The target is a bacterial NADPH-dependent FMN reductase-like domain-containing protein.

Target sequence: MKILILNASPRRHGTISQAVERFADGANYSHLGDFSDDTQVEIVNVNDLKFSPCRGCMQCRKCGHCCLPEDDAHRVAEKIAACDVLVVAAPVYWGNMPGTLKTLFDRMVYALMSESRLGIPKPLHKGKDAYIITSCTTPFPFNFFCRQTSGLVAALKEILGTSGFKIRGKVVIPGTKAKKGLPAYAGKCAYRLGFSLSI

Starting nanobody, numbered sequentially along the chain: QLQLVESGGGLVQAGGSMRLSCAASGSLDDVVDGWHRQAPGKQRELVAAIYDDVTQYDDSVKGRFTISRDNTKNTVYLQMNSLKVEDTAVYYCARVDVEPDGRLYWGQGTQVTVSS

Computed backbone of the complex, before any changes:
């Protein structure tokens, strides 16, 4: 099983990045005692990528590949094609995902869906699962009713759903006021979701 | 210091049942408990694991084996039903501390032999 995690948090040691590490630890459970498990987890830090924005040329709809010079968007597209599970981890910026993450997805339409000869969109990732990791400022337990994430979640549901992914779980990290670091509850939720994939 | 001690192994006829126990002599707050087995001439393989209320099983034992945990006794169990000759192995319990850089602990193993 190949698990790809797109971490769009700009903060390497922030709560989203910590939750990404907990998810990965849970998914890698069987590696601790036996190397016969074929589960592989790859974390891509979106803010380390170098790629150009989509120019709207639409040539990829005909040829199935982006015509821009090869960059990190092409490489991530290949990783998505090879993965069985996609995890998207992002903070909420202005009610939505960070612009860098959105720009990355705009470059990868050809890797997420195709068109039939009649021009009918076809999802490329049916049978694959997806997970979302995000945060809000609302403290526990009110983070479960947090409307701050609705725009990000709606945008990801459209991208992932149209691509054929089924969203199986979501972690919404609560606000901690003056306390820093990942709350224990959110860390346990992330680990549990990852562990559900480990065997 | 954490120690794991297996018990309940032995000889059983094919189609029979057996329950393995693994008692821990220390406490960790957040752990994964698992059972592994090693048949003669084969590599050790994961059989079952439990974290919180989530259980995972190898396909070869699904529907026949059940992992469970009793937190009041700090003990993990493997109920093995409908045993087959191919289930013959040394069974090891394992415990993983979930925290970052958490340690993996192994028991000494208990022999399970299934006769035809």

All structures and binding outcomes described here are predictions, with no affinity measurements behind them.

The CDR1 mutation V32->A is predicted to strengthen binding relative to the starting design. Valine lies against target Y29, Y191 and F195, whereas alanine reaches only Y29. Binder Q56 loses contact with target F195, but backbone hydrogen bonds form from binder G34 to target Y29 and from binder L46 to target D34. The smaller side chain may let the backbone settle closer. This variant becomes the reference, the best design so far, on which further mutations are made and judged.

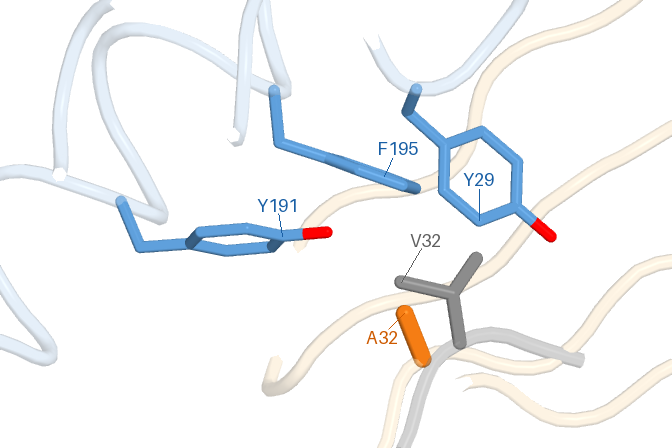
V32->A beside target Y29, Y191 and F195, with the old side chain in gray, the new one in orange and target residues in blue. Only one of the repeated predictions is pictured each time, with dashes for its possible hydrogen bonds; the text goes by what most predictions agree on, which may be fewer bonds.

In CDR2, V54->Y is predicted to weaken binding greatly. Valine rests against target R192, F195 and S196, and the tyrosine variant cannot be placed reliably on the target. The ring may be too large for this spot, and V54 stays.

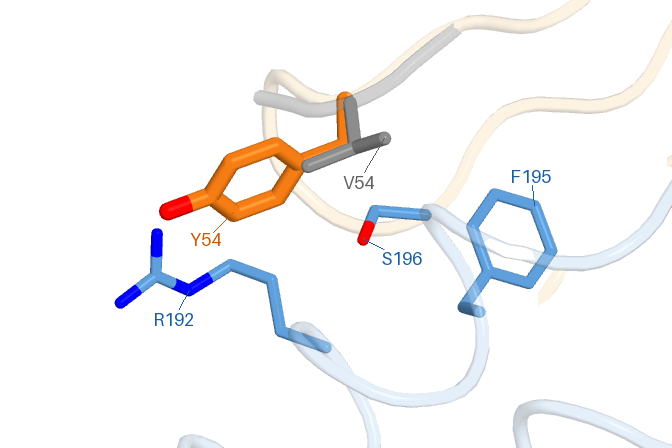
V54->Y superimposed on the reference pose, with target R192, F195 and S196.

Back in CDR1, A32->S is predicted to weaken binding. Serine keeps the contact with target Y29 and adds packing and a hydrogen bond to Y191, but the backbone hydrogen bond between binder L46 and target D34 disappears. The new bond apparently fails to repay that loss or the cost of burying a hydroxyl.

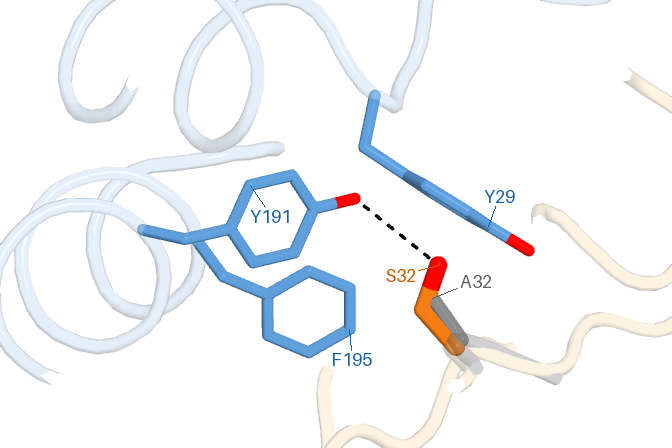
A32->S with target Y29, Y191 and F195.

The CDR2 variant Y51->W is predicted to weaken binding sharply. Tyrosine lies across target Y191, R192 and F195, while tryptophan yields no dependable model of the complex. Its larger ring system probably fits this helical surface poorly.

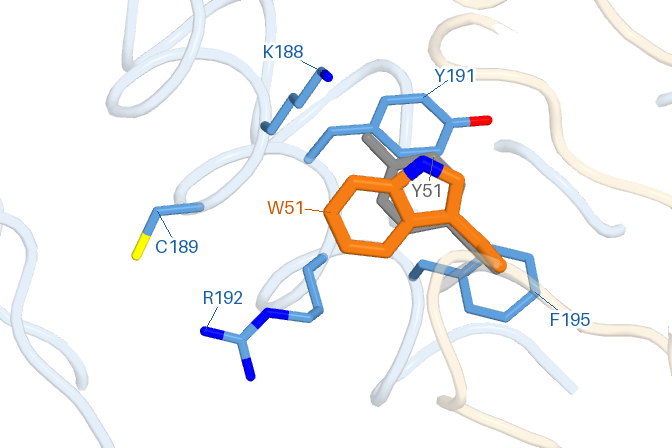
Y51->W overlaid on the reference pose, near target K188, C189, Y191, R192 and F195.

At the neighboring CDR2 position, I50->M is predicted to leave binding essentially unchanged. Both side chains only graze target F195, so exchanging one hydrophobic residue for another plausibly matters little. The reference keeps I50.

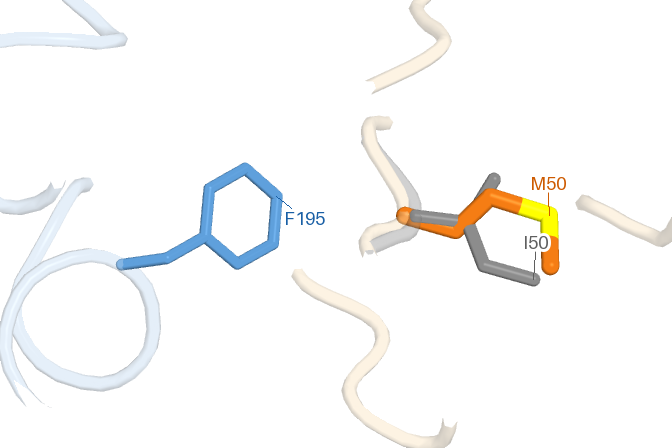
I50->M next to target F195.

Y51->F, which removes the hydroxyl from the CDR2 tyrosine, is predicted to weaken binding. Phenylalanine still meets target Y191, R192 and F195 and also reaches K188, which gains a salt bridge with binder D30. These contacts do not explain the decline, although the comparison suggests that the hydroxyl is useful.

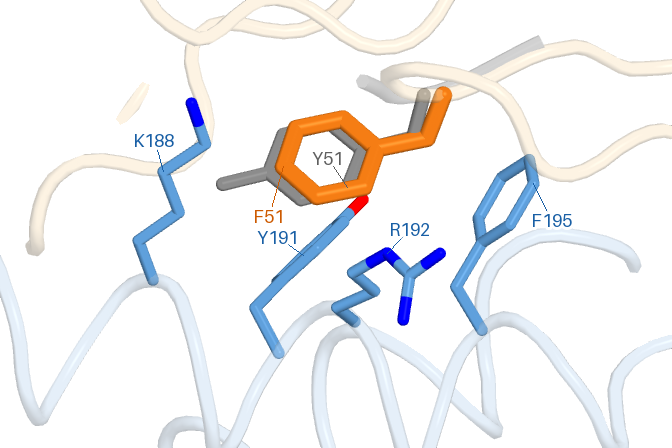
Y51->F among target K188, Y191, R192 and F195.

The CDR1 charge reversal D29->K is predicted to strengthen binding. Binder D29 forms a salt bridge with target K188; the lysine makes no lasting target contact, and binder D30 takes over the bridge. Removing one of two adjacent acids may ease repulsion within the loop. The D30 bridge does not guarantee a gain, since it also appears with Y51->F. K29 joins A32 in the reference.

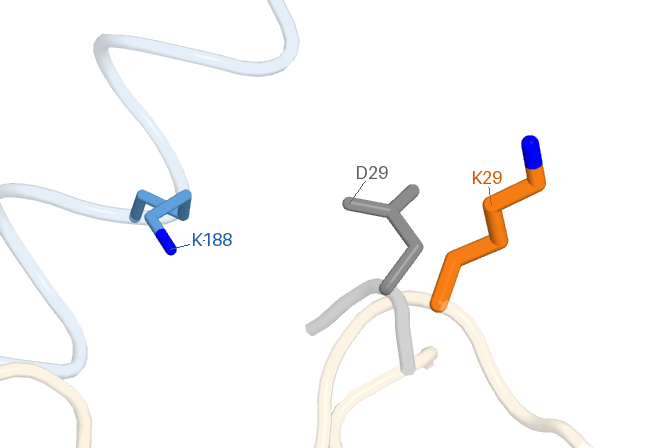
D29->K near target K188.

D33->K, also a charge reversal in CDR1, is predicted to weaken binding substantially. Binder D33 makes a backbone hydrogen bond to target Y29, which lysine only brushes, and the bond from binder G34 to the same tyrosine is lost too. Because both are backbone interactions, aspartate may help by maintaining the local shape of the chain.

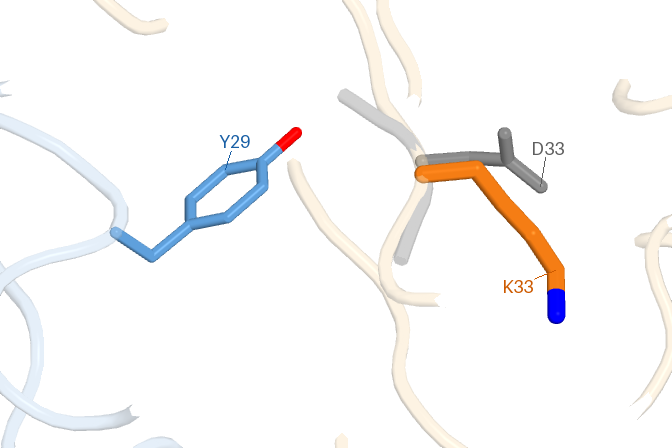
D33->K beside target Y29.

With A32->P, the change to CDR1 is predicted to weaken binding markedly. Proline extends alanine's contact with target Y29 to Y191 and F195, while binder V98 loses its backbone hydrogen bond to target R22. Valine, serine and proline all reach Y191 and all fare worse than alanine, suggesting that this position has little room. Proline may also strain the backbone.

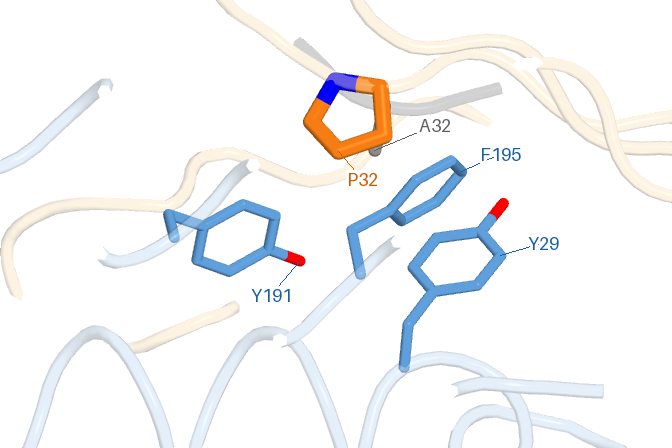
A32->P against target Y29, Y191 and F195.

Y51->T in CDR2 is predicted to weaken binding severely. The ring that covers target Y191, R192 and F195 gives way to a short, branched side chain, and no reliable binding arrangement emerges. Together with the tryptophan and phenylalanine variants, this points to a preference for both the size and the hydroxyl of tyrosine.

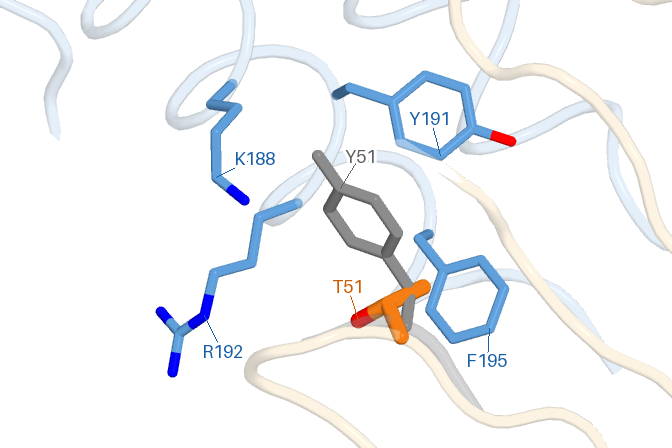
Y51->T placed on the reference pose, with target K188, Y191, R192 and F195.

In CDR3, V98->F is predicted to weaken binding greatly. Valine touches target Y191 and makes a backbone hydrogen bond to target R22. With phenylalanine the nanobody's placement becomes uncertain, perhaps because the ring cannot fit without displacing the loop.

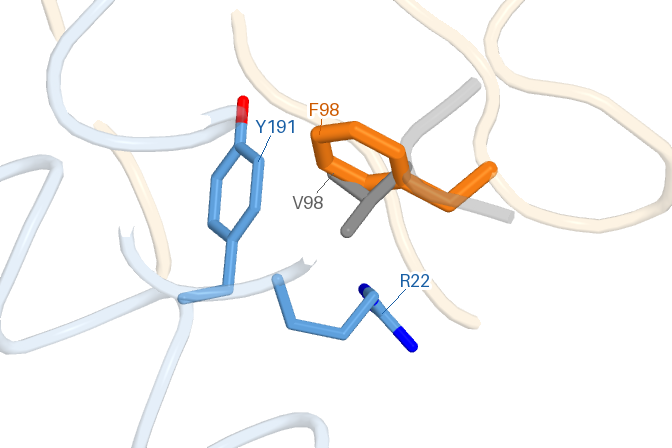
V98->F superimposed on the reference pose, beside target R22 and Y191.

The CDR1 charge reversal D30->K is predicted to weaken binding drastically. In the reference, binder D30 supplies the salt bridge to target K188, and the variant has no well-defined bound position. A likely reason is that lysine turns this attraction into repulsion, with binder position 29 no longer acidic and so unable to compensate.

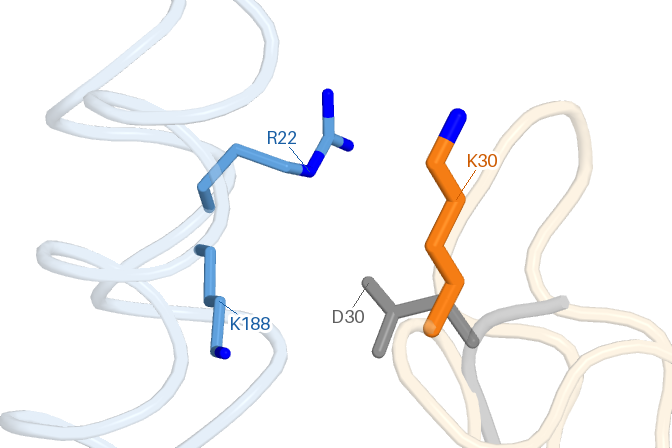
D30->K with target R22 and K188.

G102->Q in CDR3 is predicted to strengthen binding. Glycine has no persistent target contact, whereas glutamine rests against target D25, and binder E99 gains packing and a salt bridge with target R22. These additions appear to outweigh the loss of the salt bridge from binder D52 to target R192 and the backbone hydrogen bond from binder V98 to R22. A flexible polar side chain plausibly suits this charged patch. Q102 is carried forward with K29 and A32.

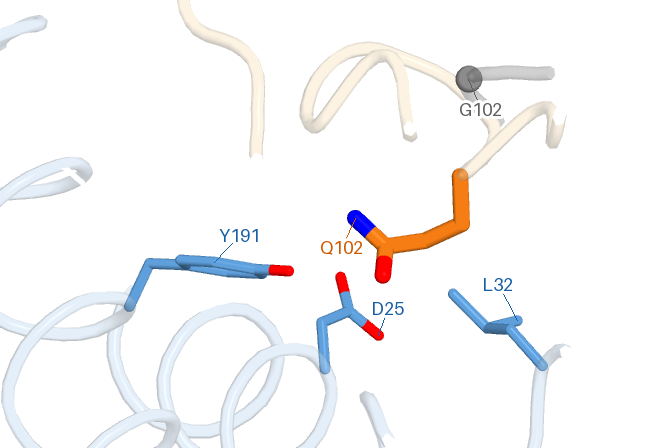
G102->Q near target D25, L32 and Y191.

The CDR2 mutation Q56->M is predicted to weaken binding by a wide margin. Glutamine contacts target S196 and I199 and hydrogen-bonds to the S196 backbone. Methionine, similar in length but lacking the amide, lies against target S198 and I199 instead. The missing hydrogen bond is the likely cost, and a new one between binder Q102 and target Y191 does not make up for it.

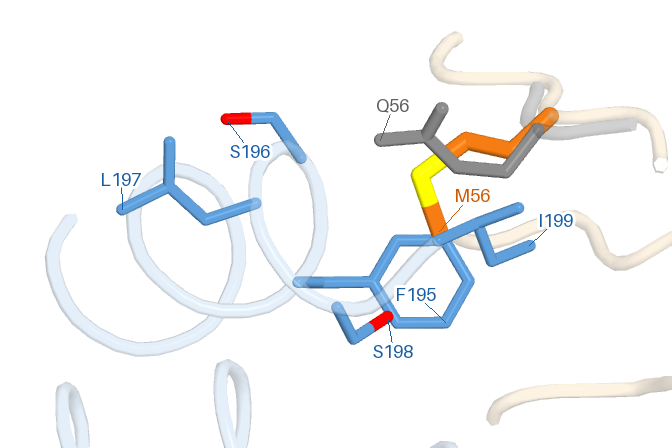
Q56->M alongside target F195, S196, L197, S198 and I199.

Q102->W in CDR3 is predicted to weaken binding sharply. Glutamine sits against target D25, but the tryptophan variant gives no trustworthy complex. The earlier gain at this position therefore seems to depend on the kind of side chain added, with a bulky, rigid aromatic being a poor match.

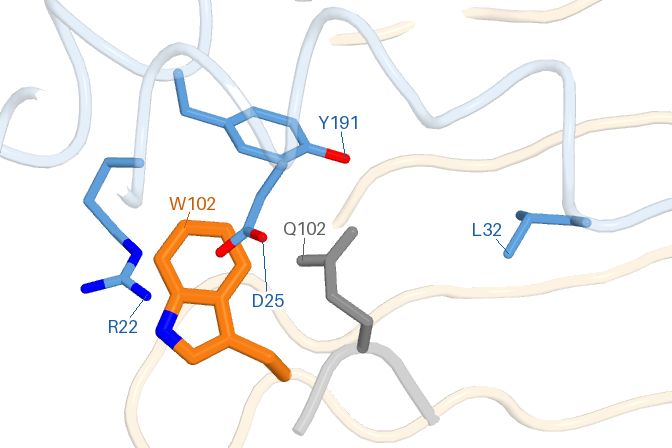
Q102->W overlaid on the reference pose, with target R22, D25, L32 and Y191.

In CDR2, V54->A is predicted to weaken binding. Alanine retains the contacts with target R192 and F195 but no longer reaches S196. Binder Q102 picks up contact with target L32 and a hydrogen bond to Y191, without offsetting the change. Since tyrosine is even less favorable here, valine appears close to the size this site accommodates.

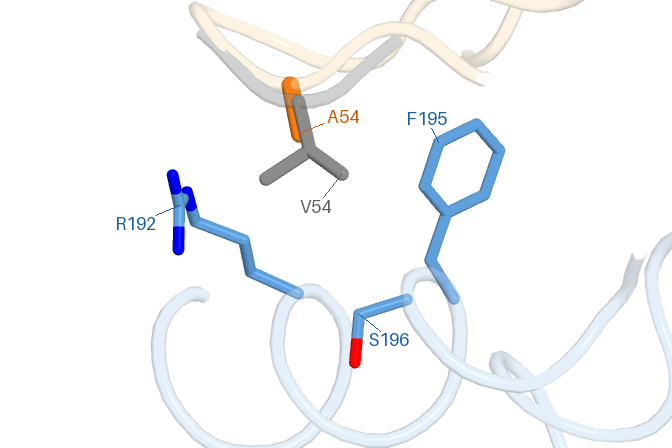
V54->A beside target R192, F195 and S196.

The best design overall combines D29->K, V32->A and G102->Q, and is predicted to bind much more strongly than the starting nanobody, through a confidently modelled interface.

Final sequence: QLQLVESGGGLVQAGGSMRLSCAASGSLKDVADGWHRQAPGKQRELVAAIYDDVTQYDDSVKGRFTISRDNTKNTVYLQMNSLKVEDTAVYYCARVDVEPDQRLYWGQGTQVTVSS

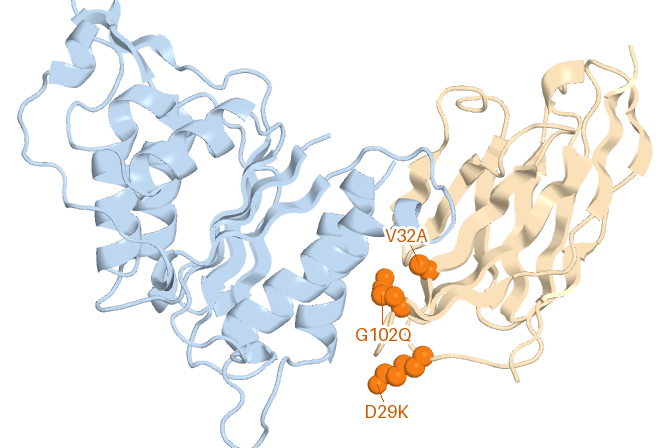
The final complex, with the target in pale blue, the binder in pale orange and side chains that differ from the start as orange spheres.

The predictions favor a binder that covers the target's aromatic residues Y29, Y191 and F195, and nearby L32 and I199, with closely sized hydrophobic side chains. Binder L46, A49, V96 and L104 provide part of this cover, with framework H36 and W106 against target G33, though none of these is varied here. Among the tested positions, the preferences are alanine at 32, tyrosine at 51 and valine at 54 and 98.

Around this core, the predictions favor matched polar partners: binder D30, D53 and E99 opposite target K188, R192 and R22, respectively, glutamine at 56 to bond with the target S196 backbone, and glutamine at 102 beside target D25. They also favor keeping binder D33, probably to preserve backbone hydrogen bonding to target Y29. Lysine is preferred to aspartate at binder position 29 but is costly at 30 and 33. Other changes to avoid are bulky aromatics at 54, 98 and 102, side chains larger than alanine at 32, trimming V54, replacing Y51, and giving up the amide at 56.